The target is the DUF3598 domain-containing protein from Sorangium cellulosum.

Target sequence: MPPTCELIPIRFYFHCGWAIQVDPSFESELLYGGETLRMFDPGERREVSLSSMIYRRHDGAPFTAKEVLDTFPPHEMSGLRYEHEEGQVAGAALWMHGESDDEPEPCWVLMAIMVCPEAGRLARCTIVCKEESDRDWAVDTWRSITRTPPPVQLGPGPATS

Starting minibinder: SKRYNATILAKLAGGKWVRLTLREDGAYAIYSSKGVDENILDVIADFLQENPDKIFEVEDLEEKLAKKIEKIFEKYSGDYLEEVKKELEKFV

This is the structural model for those sequences.
Amino acid sequence: MPPTCELIPIRFYFHCGWAIQVDPSFESELLYGGETLRMFDPGERREVSLSSMIYRRHDGAPFTAKEVLDTFPPHEMSGLRYEHEEGQVAGAALWMHGESDDEPEPCWVLMAIMVCPEAGRLARCTIVCKEESDRDWAVDTWRSITRTPPPVQLGPGPATS
Amino acid sequence: SKRYNATILAKLAGGKWVRLTLREDGAYAIYSSKGVDENILDVIADFLQENPDKIFEVEDLEEKLAKKIEKIFEKYSGDYLEEVKKELEKFV
């Protein structure tokens, strides 16, 4: 569904049953052949990237969002940490100051995970903002992520050549 | 790191794809482009979970597993999950 200019938040739907709410002015594009849904305001001062994966341990042990977040590179970075639990999803996030020689201005980043452990599924959410004051917006946006399991599939359509 | 990692990229019809990241430390991830049959991905995930040691014994794992996955998606739909499972079992 394309973004619209409405007074209420809009919801972008992504594959694997994920959805996220952003401001009405946001636009979207699919990156890397559809691996990542990128959402951004027209000025590109706020950007949200959402990707989905099956994530499982070989021994079947359960995992938490915090454990998963800690396996990604920023585990030695300082920042504010957040947690989330609602329904079948749980999340963990790290808000930090981004530094890059390639970036002309400093930025702020929320590195976030939302998991549905019972389904063995995970969404990675990265939110990049120009201002530190965007933190509450970024946390609220990440916390808006939901997962609705796909409905019971009708048989697949005819194979296309 | 001392851990073995493998990255498998299967290129599918219509510009779709599946990417697997396999780690010997007991975690794996499956990414895909939009429109890939999730039920088949779940069967692949179950196969990986059930066969961690045998999979890493396969010579040229990254190429051979990618080709196996490509053939599975070419031949089967989500109505044929048991057949997909049997085909995957032949890999090891």

Nothing here has been measured at the bench; all structures and effects on binding are a model's predictions.

The first design makes the substitution G26→R in strand 3 of the starting binder, our initial template. The glycine forms a backbone hydrogen bond with target H58. The predicted effect is weaker binding, and the template is kept. The variant cannot be placed reliably on the target; perhaps this position needs glycine's flexibility or lacks room for a side chain.

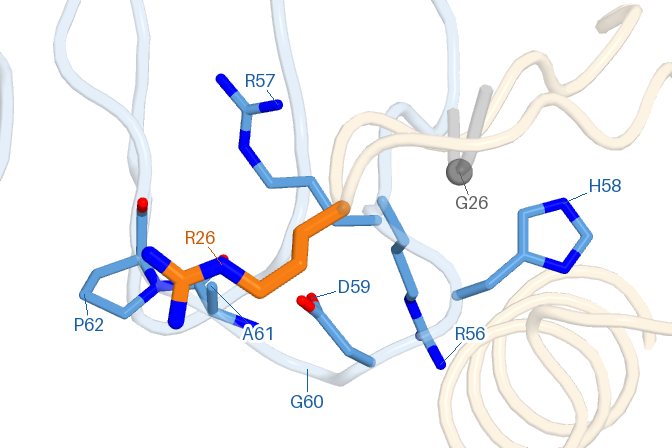
G26→R laid onto the template's pose near target R57, H58 and D59, with the old residue gray, the new one orange and the target blue. Here and below, any dashes link polar atoms that lie close in one sampled model; the discussion ignores those that don't recur across predictions.

A45→E changes a helix 1 alanine that rests against target I54 and R56. This variant is expected to fall short of the template. Its pose is uncertain, but glutamate may be too large and polar beside I54, despite the arginine's positive charge.

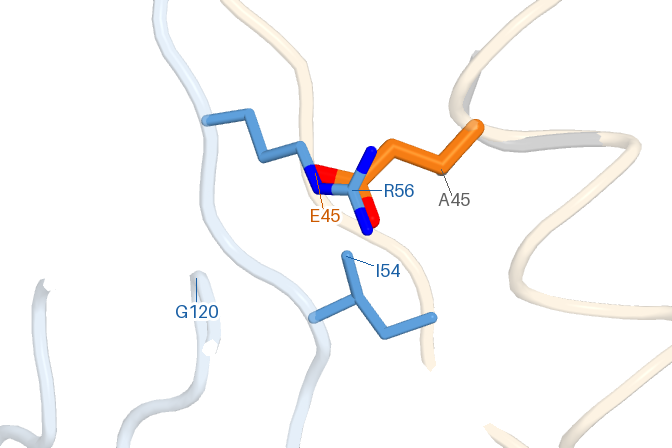
A45→E laid onto the template's pose, with target I54, R56 and G120.

In strand 3, A27→T replaces a residue that grazes target Y55 through H58. The design is predicted to perform on par with the template and is not adopted. Threonine only brushes target Y55 and R56, suggesting that neither side chain contributes much.

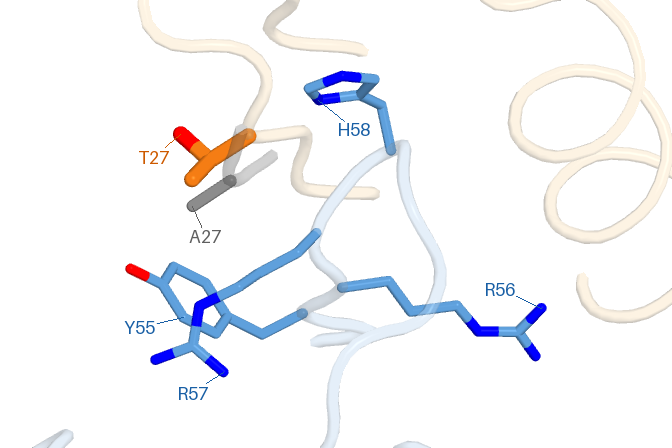
A27→T beside target Y55, R56, R57 and H58.

L48→N alters a helix 1 leucine in marginal contact with target H58. Binding is predicted to weaken, so leucine stays. No dependable complex emerges. With so little target contact to lose, the cost may lie in the binder's own hydrophobic packing.

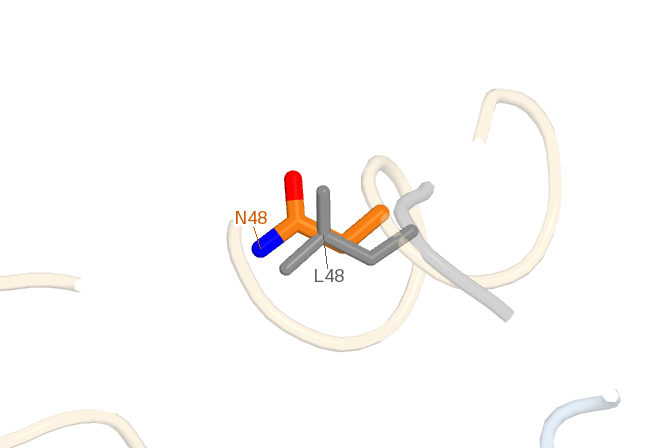
L48→N, with no target residue close enough to show.

Next door, Q49→E puts a charge on a side chain that lies against target H58. The variant is expected to bind less well than the template. Its placement is unresolved, though glutamate cannot donate hydrogen bonds as glutamine does and might be repelled by target D59.

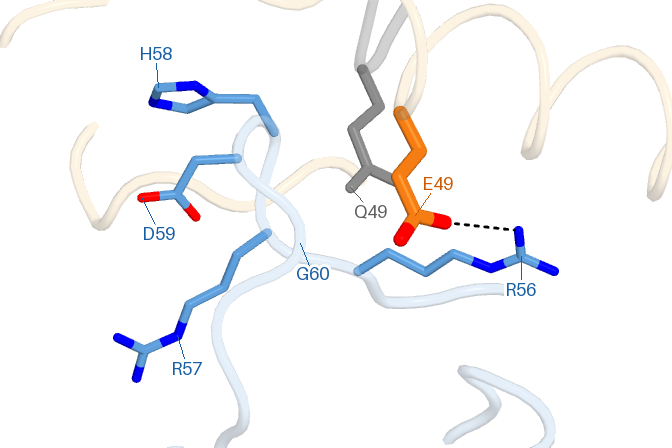
Q49→E with target R56, H58 and D59.

L41→F enlarges a helix 1 residue that just reaches target I54. In the prediction, this design performs worse than the template and is set aside. There is no trustworthy pose to inspect, but the rigid ring may crowd its surroundings.

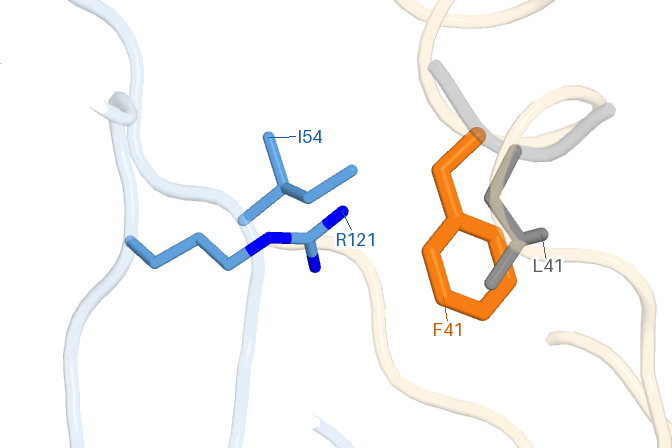
L41→F near target I54 and R121.

L48→D returns to the leucine that skims target H58. The computed effect is a loss of binding strength, and the binder again has no well-defined placement. Asparagine and aspartate are both short, polar and poor helix formers, which fits a structural role for this leucine.

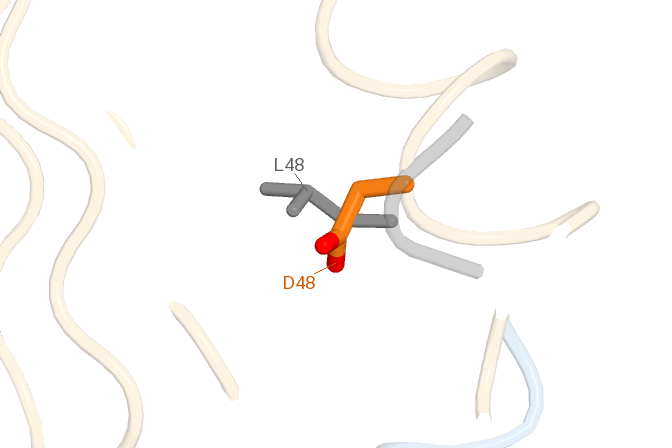
L48→D, with no target residue within drawing range.

Y31→Q exchanges a strand 3 tyrosine that leans on target M53. The variant is expected to surpass the template by a wide margin, and it becomes the new template. Glutamine keeps the M53 contact and adds a hydrogen bond to target E35. The gain could come from that bond or from removing a poorly fitting ring.

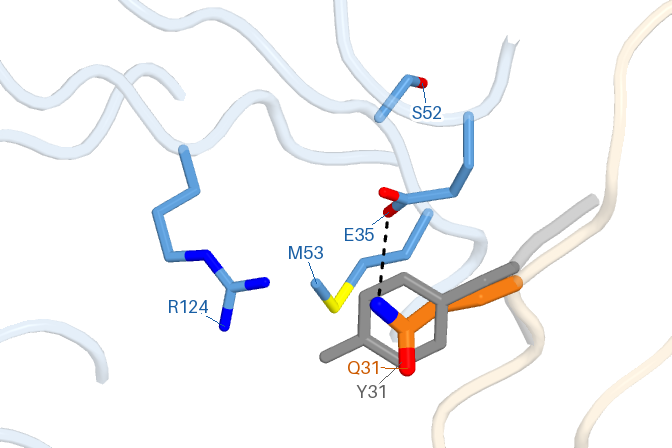
Y31→Q with target E35, S52, M53 and R124.

I30→F alters the adjacent strand residue, which meets target I54 through both a backbone hydrogen bond and packing. Its predicted performance is worse than the template's, so isoleucine stays. Both interactions persist, while binder L41 now presses against I54 and binder Q49 bonds to the backbone of target R57. These contacts do not explain the decline.

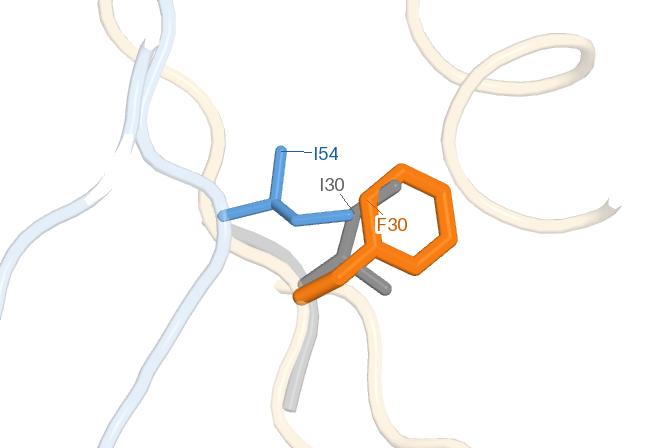
I30→F opposite target I54.

In strand 2, R23→A shortens an arginine in faint contact with target Y55 and T71. The modelled result is weaker binding, and the template stands. Alanine has no lasting contact with the target, so the arginine's reach or charge may matter more than its light touch suggests.

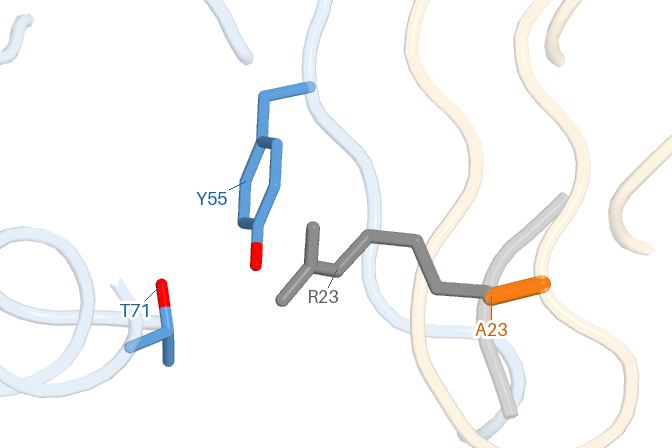
R23→A with target Y55 and T71.

D42→N neutralizes a helix 1 aspartate that forms salt bridges with target R56 and R121. The variant is expected to equal the template and is not carried forward. Asparagine loses both bridges and merely grazes target I54 and R56. Binder E38 and D46, acidic neighbors on the same helix, may make this charge dispensable.

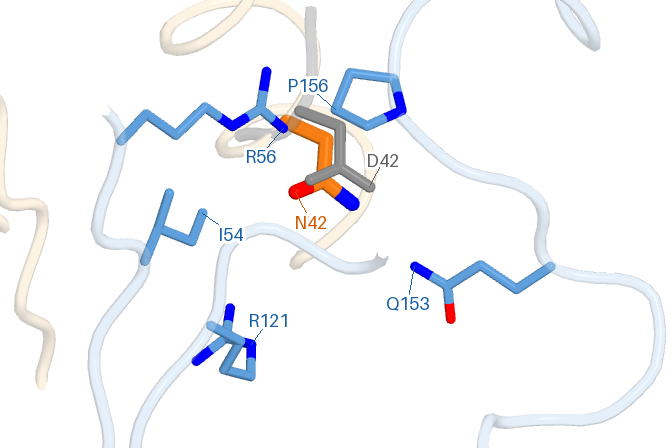
D42→N among target I54, R56 and R121.

P52→Y replaces a helix 1 proline that sits against target H58. This design is predicted to outperform the template and takes its place, with Q31 retained. Tyrosine also lies against H58, while binder D42 loses its salt bridge to target R56. A broad aromatic face plausibly suits the histidine ring better than proline does.

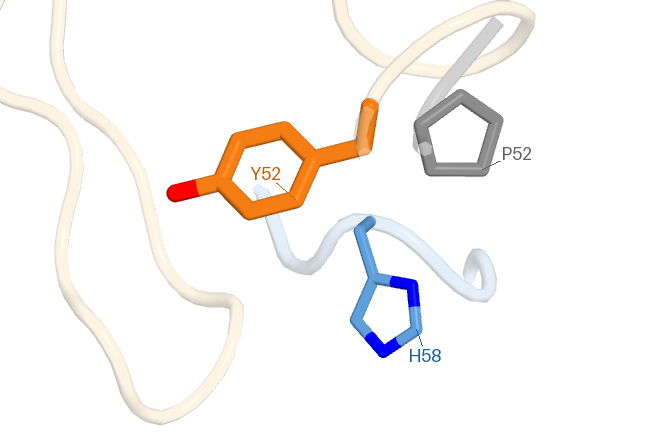
P52→Y beside target H58.

Y52→Q swaps that ring against target H58 for a flexible amide. The predicted effect is much weaker binding, so tyrosine is kept. Glutamine still contacts H58 and the D42 bridge returns, but binder R3 loses its hydrogen bond and packing with H58, and binder Y28 parts from target R57. The tyrosine may therefore organize a whole patch of contacts.

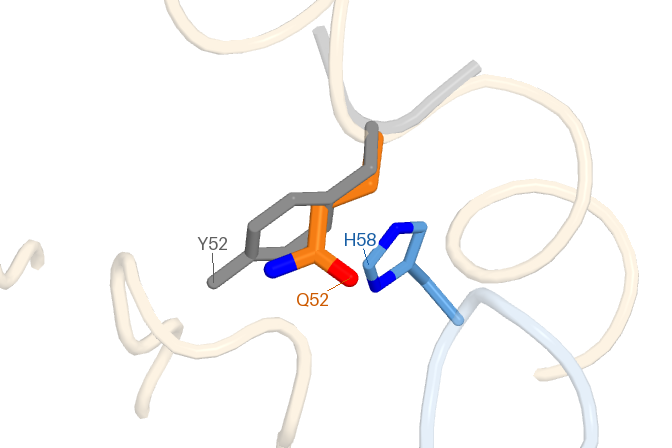
Y52→Q beside target H58.

L41→Q makes the helix residue at the edge of target I54 polar. Binding is expected to match that of the template, which is retained. Glutamine touches I54 just as lightly. Although phenylalanine was tried on an earlier template, the two results suggest that bulk matters more here than polarity.

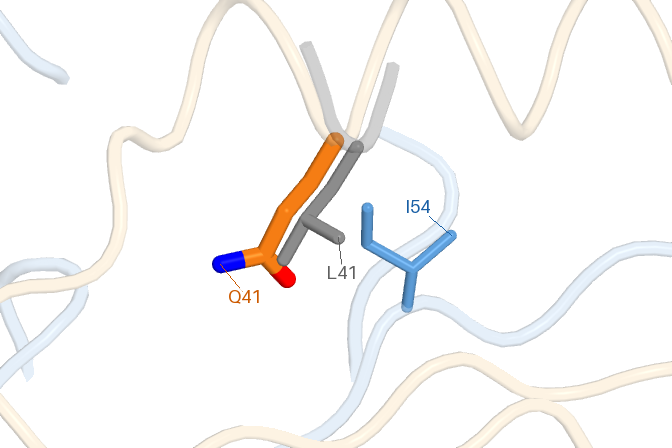
L41→Q near target I54.

Y28→F removes the hydroxyl from a strand 3 residue that pairs with the backbone of target R56 and lies along R56, R57 and H58. The modelled variant performs about as well as the template, and tyrosine stays. Phenylalanine keeps only the backbone bond and packing with R56, which are probably the main contribution of this position.

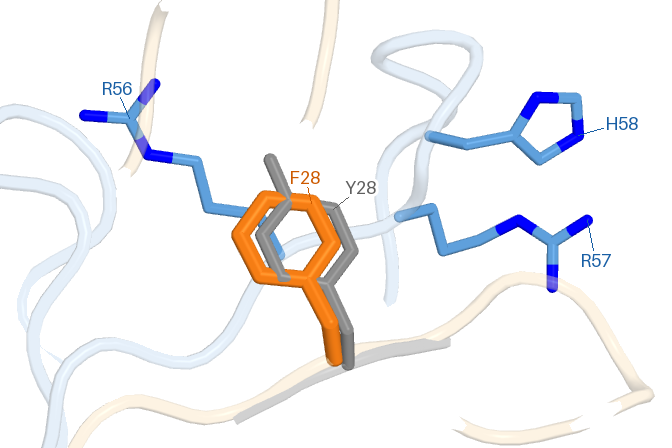
Y28→F with target R56, R57 and H58.

In helix 1, N39→H changes a residue in glancing contact with target Q153. Binding is predicted to be neither stronger nor weaker, leaving the template unchanged. Histidine finds no steady partner on the target, consistent with a peripheral position.

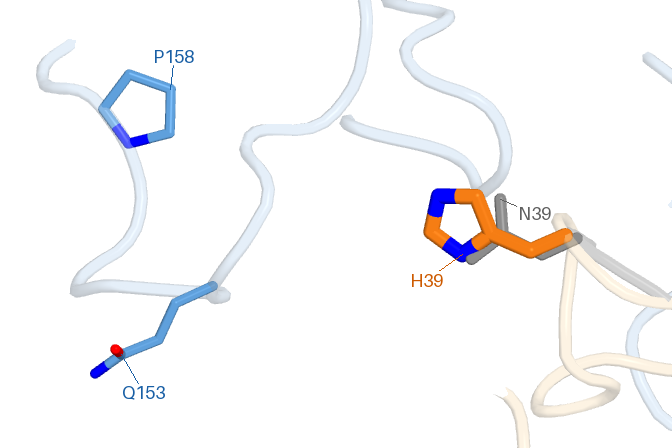
N39→H with target Q153 and P158.

K34→L alters a binder loop residue that shares a backbone hydrogen bond with target G33 and rests on target G34. The variant is expected to bind like the template and is not adopted. Leucine preserves both interactions and also reaches target H15, so the backbone may count for more than the side chain here.

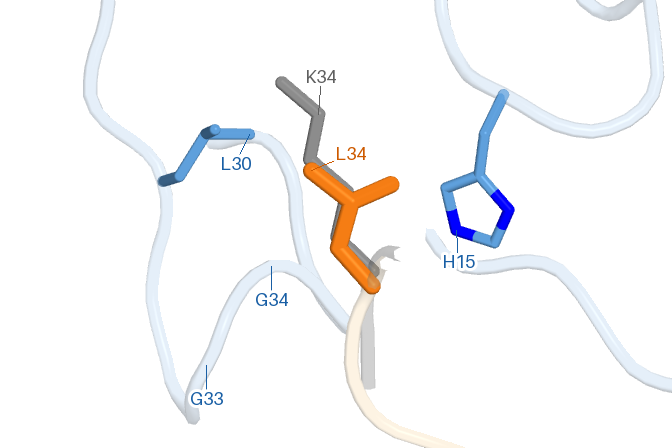
K34→L with target H15, L30, G33 and G34.

Q31→L replaces the strand 3 glutamine that bonds to target E35 and contacts target M53. Its predicted performance is level with the template's, and glutamine remains. Leucine nestles against both residues without the hydrogen bond. The large gain from Y31→Q therefore probably owes more to replacing the bulky ring than to forming that bond.

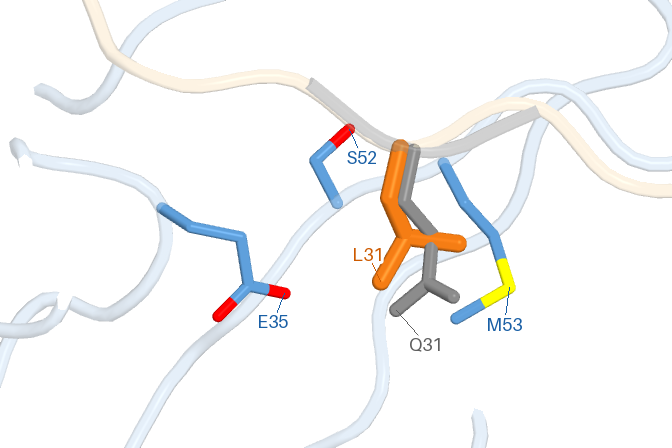
Q31→L with target E35, S52 and M53.

The best design overall is Y31→Q/P52→Y, which has a confidently modelled interface and is predicted to bind far better than the starting minibinder.

Its sequence: SKRYNATILAKLAGGKWVRLTLREDGAYAIQSSKGVDENILDVIADFLQENYDKIFEVEDLEEKLAKKIEKIFEKYSGDYLEEVKKELEKFV

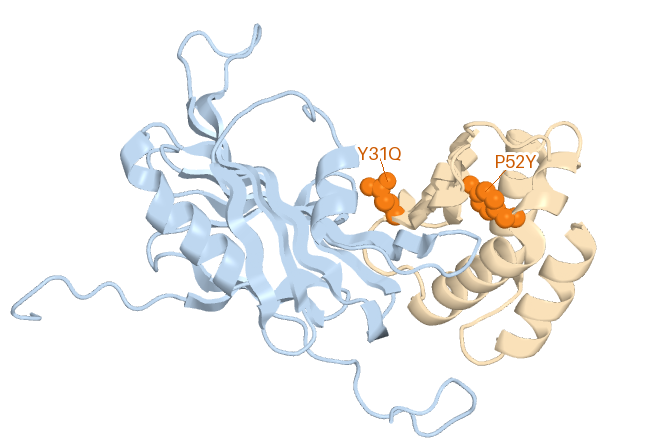
The whole complex, with the target pale blue, the binder pale orange and the Y31→Q/P52→Y side chains as orange spheres.

Against this target, the predictions favor a binder strand whose positions 26, 28 and 30 form backbone hydrogen bonds with target H58, R56 and I54. Among the residues tried, that means glycine at 26, tyrosine or phenylalanine at 28, and isoleucine at 30. Binder position 31 does best with a medium-sized, nonaromatic side chain, glutamine or leucine, next to target E35 and M53. Along the binder's helix, the predictions favor a small alanine at 45 against target I54 and R56, and glutamine at 49 and tyrosine at 52 around target H58. Acidic helix residues face target R56 and R121, although the charge at binder position 42 appears optional.

The changes to avoid in the binder, by these predictions, are arginine at 26, phenylalanine at 30 or 41, tyrosine at 31, glutamate at 45 or 49, and glutamine at 52. Binder R23 and L48 are also worth keeping, even though both make little direct contact with the target.